Client: The target is the transcription elongation factor 1 homolog from Chloropicon.

Target sequence: MGKRKSSAPPPAKKKQPKVPTIFDCPFCQRKKSVTAELRHKTGTARIECRHCKAYYDCEINSLSEPIDVYSEWIDKCEQENEDYDE

Starting nanobody, numbered sequentially along the chain: QVQLVESGGGLVQAGGSLRLSCAASGASSSDIAFTWFRQAPGKEREFVAAVSGRRSLTTYLPSVKGRFTISRDNAKNTVYLQMSSLKPEDTAVYYCGGVLIDEEDPEDNYMYWGQGTQVTVSS

Predicted starting complex, target first:
């Protein structure tokens, strides 16, 4: 450790504060329970809550980010709720 | 302690309908996010439908959307799965699962489970 004499303290990796990749579940409302898996090679994604297992599958493009998948899921949930509750 | 008890399963002809019920005790159903799952013999458990706590957001397995409806009756502390246009491939044990939405312990990740109710759809 000190043998890297000039070794700076381990630099915090430059984690650009990316858009969030973990989200709250709109169904069970548990914090940090929802993650999206983006499969850019196939152009698909799945977002899923680890607790209640509610999920959504969608298509993505090369610019898609986890927050885009989450936002689409939320919009879809709101649309379906409007359709039922009129 | 939350308990969930399913009922309403049975034998039905293809094209028929059944309504499954999941009665909750030990907590208000408005504070529970409910999920229906099913498992056929030799297959993995499959998500069917979910309804949110407090709000009535719903989501469905694509193959059942338009045929199944999940609903909540908080006055009866019960959630339902209305199944219509049943097909032989819907044959499974159906399980009700629940997650408390007001859990104060952030490390508590329990899902409560019912015992299951058999649904058999004959051709």
């Amino acid at each position: 450790m000190g043998k890297r004499k000039s070794s700076a303290p381990p630099p915090a990796k430059k984690k650009q504060p990316k858009v969030p990749t973990i989200f709250d579940c709109p169904f069970c409302q548990r914090k940090k329970s929802v993650t999206a898996e983006l499969r850019h090679k196939t152009g698909t994604a799945r977002i899923e809550c680890r607790h209640c297992k509610a999920y959504y599958d969608c298509e993505i493009n090369s610019l898609s980010e986890p927050i885009d998948v989450y936002s689409e899921w939320i919009d879809k949930c709101e649309q379906e709720n409007e359709d039922y509750d009129e | 302690q939350v308990q969930l008890v399913e009922s309403g399963g049975g034998l039905v002809q293809a094209g028929g309908s059944l309504r499954l019920s999941c009665a909750a005790s030990g907590a208000s159903s408005s504070d529970i996010a409910f999920t229906w799952f099913r498992q056929a013999p030799g297959k993995e458990r499959e998500f069917v439908a979910a309804v949110s706590g407090r709000r009535s957001l719903t989501t469905y397995l694509p193959s059942v959307k338009g045929r199944f409806t999940i609903s909540r009756d908080n006055a009866k502390n019960t959630v339902y799965l209305q199944m219509s246009s049943l097909k032989p491939e819907d044959t499974a044990v159906y399980y009700c699962g629940g997650v408390l939405i007001d859990e104060e312990d952030p490390e508590d990740n329990y899902m409560y489970w019912g015992q299951g109710t058999q649904v058999t759809v004959s051709s």

Consultant: All structures and binding outcomes here are computational predictions, and none has been measured.

Client: What does D108→E in the nanobody's CDR3 do?

Consultant: It is predicted to leave binding about the same. Both residues hydrogen-bond to target R30 through their backbone, which probably makes the extra side-chain length unimportant. The starting design remains the current lead.

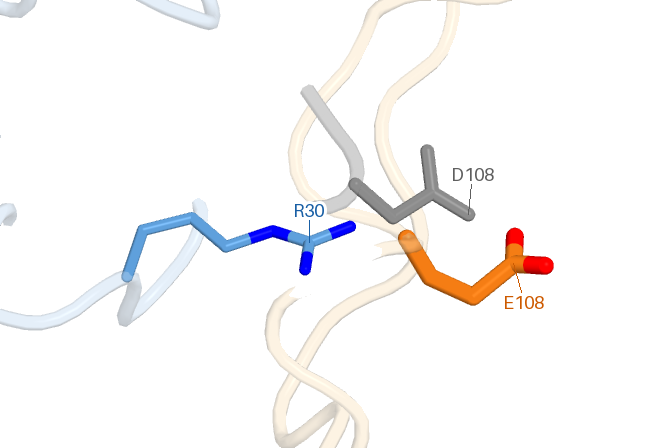
D108→E beside target R30, with the old side chain gray, the new one orange and target residues blue. Only one of the repeated predictions is pictured each time, with dashes for its possible hydrogen bonds; the text counts only contacts that most of the models share.

Client: And T59→I in CDR2?

Consultant: This mutation is predicted to diminish binding, so it is dropped. Isoleucine packs against target F27 as threonine does, and binder A50 joins in. The contacts don't explain the loss, though the site may prefer something smaller or more polar.

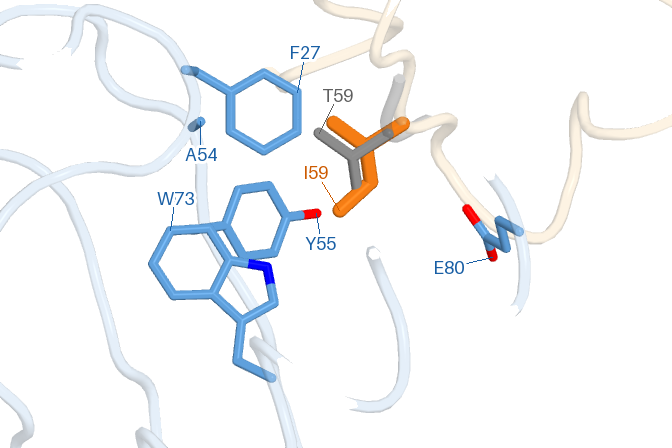
T59→I with target F27, A54, Y55, W73 and E80.

Client: What about S52→I, G53→F, T59→R and N109→I together?

Consultant: Predicted binding is greatly diminished, and the mutant has no reliable docked structure. In the current lead, the three CDR2 residues all meet target F27, while N109 in CDR3 hydrogen-bonds to target H51. Three larger side chains may crowd F27, but no single mutation can be blamed.

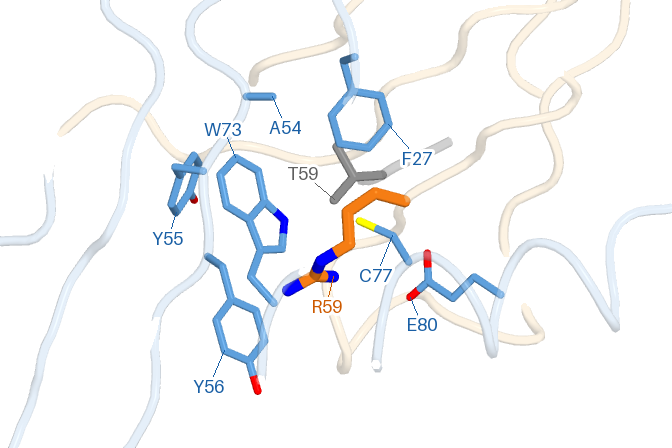
T59→R with target residues including F27, Y55, W73 and C77.

Client: Suppose we combine T35→M, V51→Y, T58→N and L100→Y.

Consultant: That is predicted to diminish binding sharply, again without a trustworthy placement on the target. Methionine lacks the hydroxyl that T35, in CDR1, uses to bond to the backbone of target C52. Binder V51 and T58 only graze the target, and L100 bonds to target R30 through its backbone. The culprit is unclear, and the current lead stands.

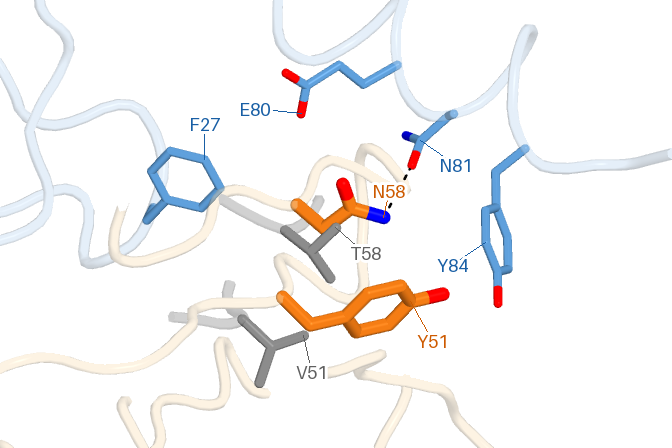
T58→N and V51→Y with target F27, E80, N81 and Y84.

Client: How about S52→A, G53→A, S56→P and I101→V?

Consultant: These are predicted to boost binding, and the mutant becomes the current lead. Binder A52 still rests on target F27, A53 keeps glycine's backbone hydrogen bonds to target F27 and Q29, and V101 stays against target Q29. P56 gains a backbone hydrogen bond to target N81, binder A50 now meets F27, and L57 trades target N81 for E78. Proline may steady CDR2 while the alanines suit the aromatic ring, but the credit belongs to the set.

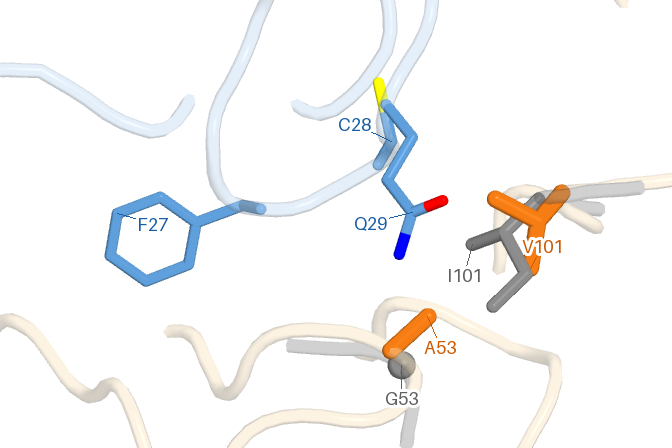
I101→V and G53→A with target F27, C28 and Q29.

Client: On that background, what of A53→I, P56→N, L57→F and M111→R?

Consultant: The combination is predicted to diminish binding and is set aside. Binder I53 keeps the backbone bond to target F27 but loses the one to Q29. N56 gives up the bond to target N81, and the current lead's salt bridge from binder R55 to target E78 disappears. F57 reaches N81 but leaves target P26, while R111 swaps packing on target C52 for bonds to the target's R50 and H51 backbone. The new contacts apparently fail to repay the losses.

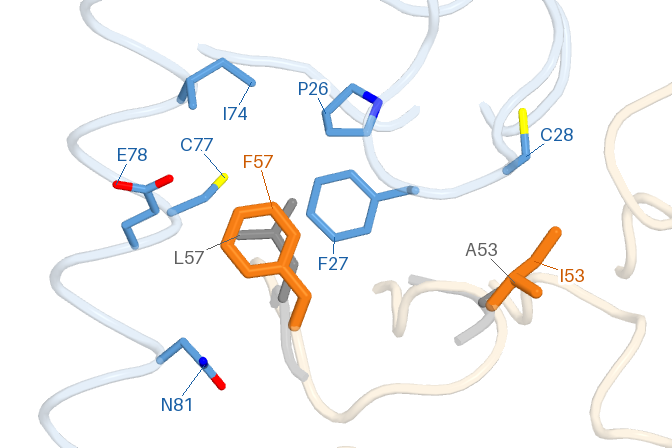
L57→F and A53→I with target residues including P26, F27, C77 and E78.

Client: What happens with R55→Y in CDR2?

Consultant: Predicted binding hardly moves, so arginine stays. The new tyrosine only brushes target Q29. The salt bridge to target E78 goes, as does binder P56's bond to target N81, while binder Y110 gains contact with target H51. That salt bridge seems dispensable.

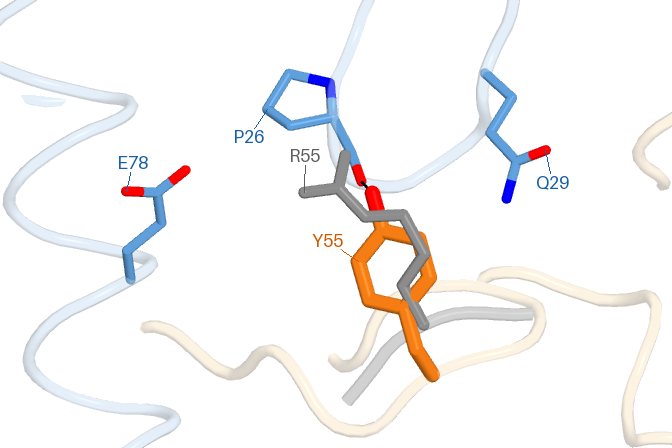
R55→Y with target P26, Q29 and E78.

Client: And T58→I, in the same loop?

Consultant: It is predicted to boost binding, making this mutant the current lead. Threonine sits at the edge of contact, whereas isoleucine packs against target E80 and N81 and forms a backbone-to-backbone hydrogen bond with target C77. Binder Y60 also settles against E80, although R55 loses its salt bridge. The larger nonpolar side chain probably seats CDR2 more closely on the target's helix.

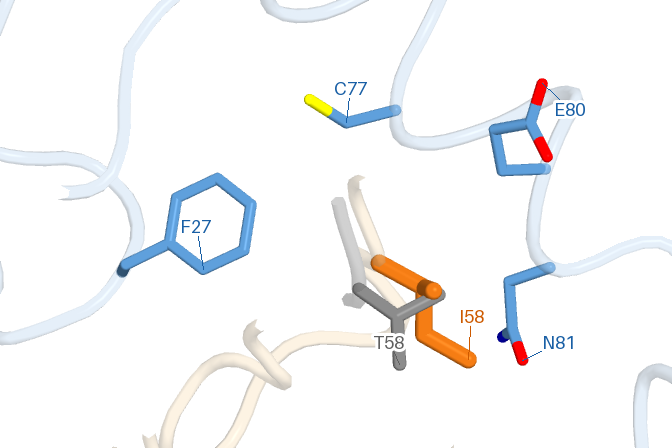
T58→I with target F27, C77, E80 and N81.

Client: What do T35→S, A50→V, R55→K and L100→N do together?

Consultant: They are predicted to diminish binding greatly, and none is kept. Binder S35 loses the hydrogen bond to target C52, and K55 finds no stable partner. V50 still meets target F27, and N100 retains the backbone bond to target R30. Yet the unmutated I58 loses its hold on target C77, E80 and N81, suggesting that the nanobody shifts as a whole.

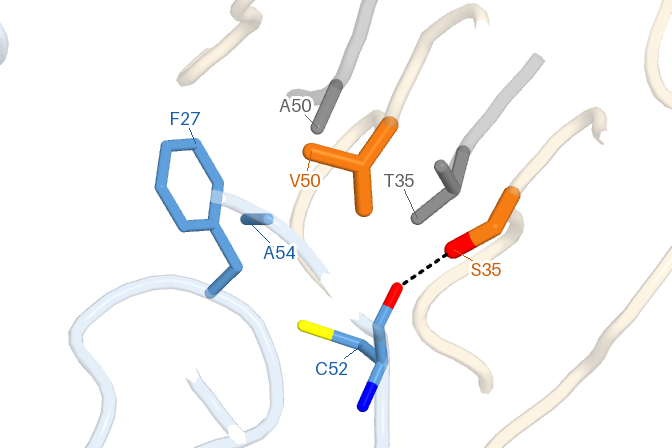
A50→V and T35→S with target F27, C52 and A54.

Client: Consider L57→W, I58→H, D108→N and N109→T.

Consultant: Binding is predicted to diminish, so the current lead holds. Binder W57 keeps leucine's partners and adds target N81, and N108 preserves the backbone bond to target R30. However, H58 abandons target C77, E80 and N81 for Y84, binder Y60 leaves E80, and T109 touches target H51 without the hydrogen bond. Losing the helix contacts is a plausible cause, though it isn't isolated.

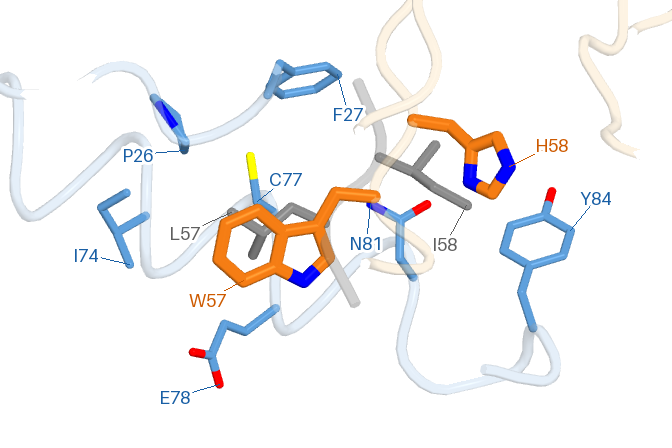
L57→W and I58→H with target residues including F27, C77, N81 and Y84.

Client: What about A53→D alone?

Consultant: This one is predicted to diminish binding severely and is discarded. Aspartate hydrogen-bonds to target Q29, but the backbone bond to target F27 is gone. Farther away, binder T35 and V99 both lose target C52. A charge pressed against this loop probably disturbs the wider fit.

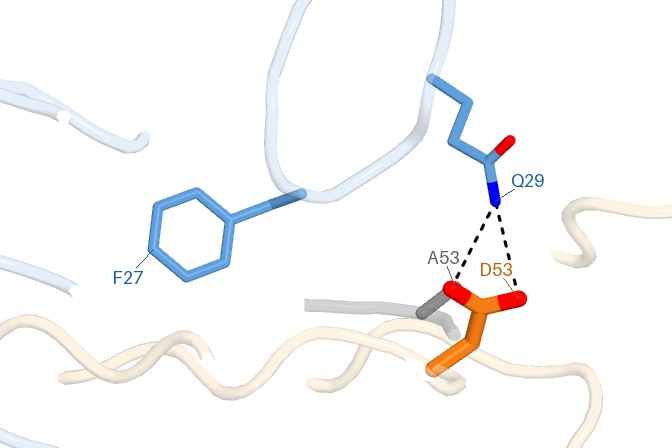
A53→D with target F27 and Q29.

Client: How does Y110→F in CDR3 fare?

Consultant: No real change in binding is predicted, and tyrosine stays. It only skims target R30, and phenylalanine only skims target H51, so the hydroxyl appears to contribute little.

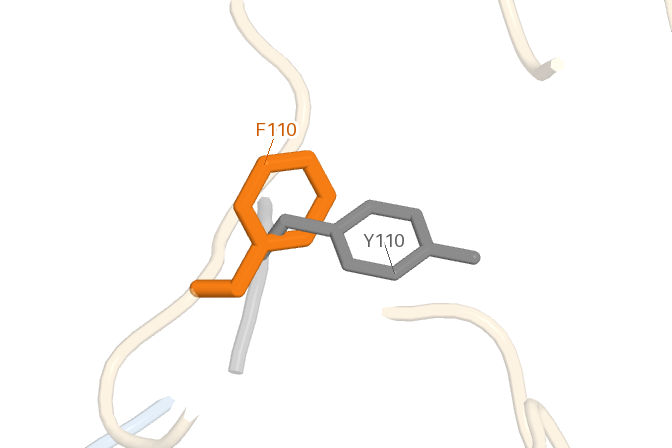
Y110→F, with no target residue close enough to be drawn.

Client: And E103→D, also in CDR3?

Consultant: Binding is predicted to hold steady. Glutamate has only a glancing contact with target R30, while aspartate packs against it and forms a salt bridge. Water may compete with this pairing, leaving little net gain. The current lead keeps E103.

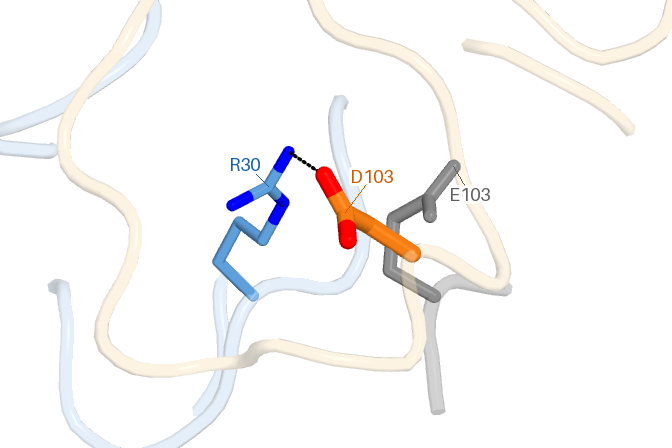
E103→D with target R30.

Client: What does Y110→E do?

Consultant: It too leaves predicted binding essentially unchanged and isn't adopted. Glutamate makes no lasting contact in place of tyrosine's faint one with target R30. With both an aromatic and an acidic replacement tolerated, this position looks peripheral.

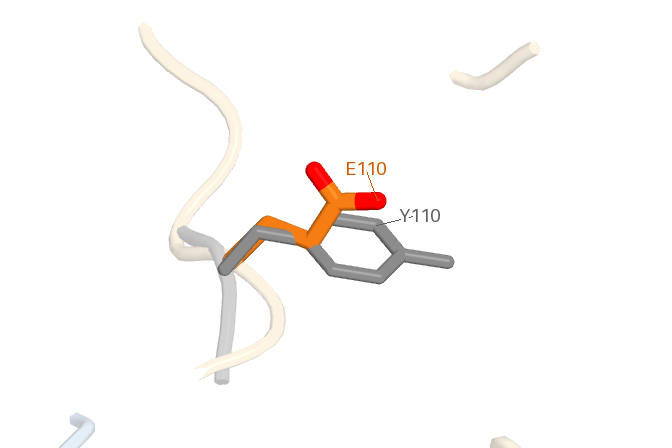
Y110→E, with no target residue near enough to show.

Client: What about A50→D in CDR2?

Consultant: The mutation is predicted to diminish binding drastically, with no dependable model of the complex. Alanine's methyl group lies against target F27. A carboxylate there would probably have to shed water with no countercharge to compensate, so alanine stays.

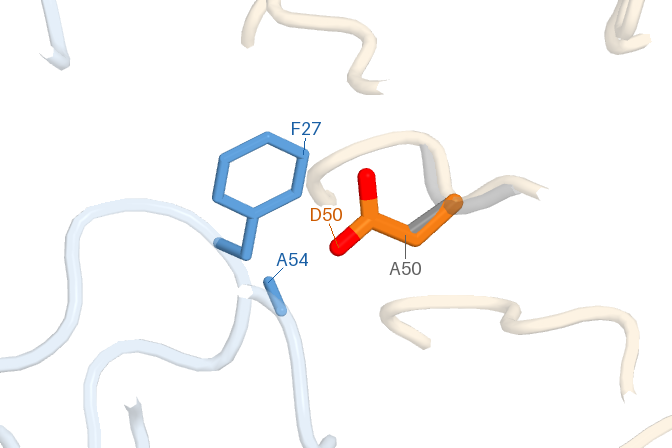
A50→D, laid onto the current lead's pose, with target F27 and A54.

Client: And T59→L?

Consultant: Predicted binding is greatly diminished, and threonine is retained. Leucine keeps target F27 and also reaches target A54, Y55 and C77, so lost contacts don't explain it. Since isoleucine also does worse here, I infer that a larger nonpolar side chain fits poorly, however much it touches.

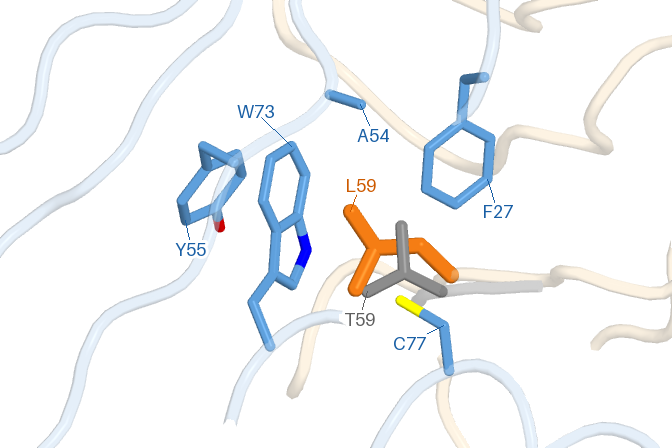
T59→L with target F27, A54, Y55, W73 and C77.

Client: What of R55→L, L57→F, I58→T and T59→S?

Consultant: Together they are predicted to diminish binding. Binder L55 remains marginal, F57 adds target N81, and S59 keeps target F27 while bonding to the backbone of target Y55. But T58 loses the bond to target C77 and the packing on E80 and N81, and binder Y60 leaves E80. Reversing the helpful T58→I probably accounts for some of the decline.

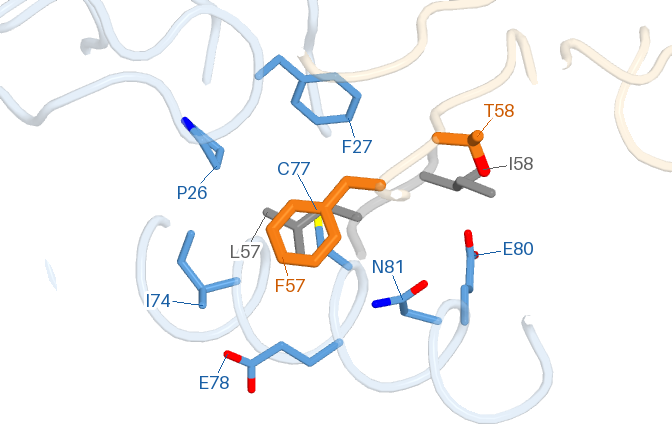
L57→F and I58→T with target residues including F27, C77, E80 and N81.

Client: Which design comes out best overall?

Consultant: The current lead, carrying S52→A, G53→A, S56→P, T58→I and I101→V. It is predicted to bind far better than the start, with a confidently modelled interface.

Its sequence: QVQLVESGGGLVQAGGSLRLSCAASGASSSDIAFTWFRQAPGKEREFVAAVAARRPLITYLPSVKGRFTISRDNAKNTVYLQMSSLKPEDTAVYYCGGVLVDEEDPEDNYMYWGQGTQVTVSS

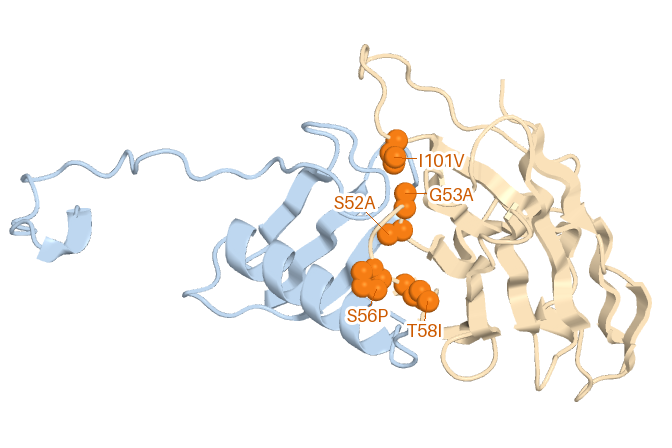
The final complex, with the target pale blue, the binder pale orange and side chains that differ from the start as orange spheres.

Client: So what does this target want from a binder?

Consultant: The predictions favor a close fit around target F27, with small, uncharged side chains at binder positions 50, 52 and 53, leucine at 57 and threonine at 59. Along the target's helix, they favor nonpolar I58, which bonds to C77 through its backbone and packs on E80 and N81, supported by binder P56, Y60 and a salt bridge from K65 to E80.

The best model also keeps binder T35 and N109 as polar partners for target C52 and H51. Framework F37 and F47 cover the target's K53 to Y55 strand, CDR3 valines 99 and 101 pack on its C28 to R30 loop, and the CDR3 backbone bonds to R30. The tested single mutations at binder 55, 103, 108 and 110 make little predicted difference.

The predictions argue against aspartate at binder 50 or 53, larger nonpolar residues at 59, and combinations that pull position 58 off the helix. An extra contact or salt bridge does not by itself bring better predicted binding.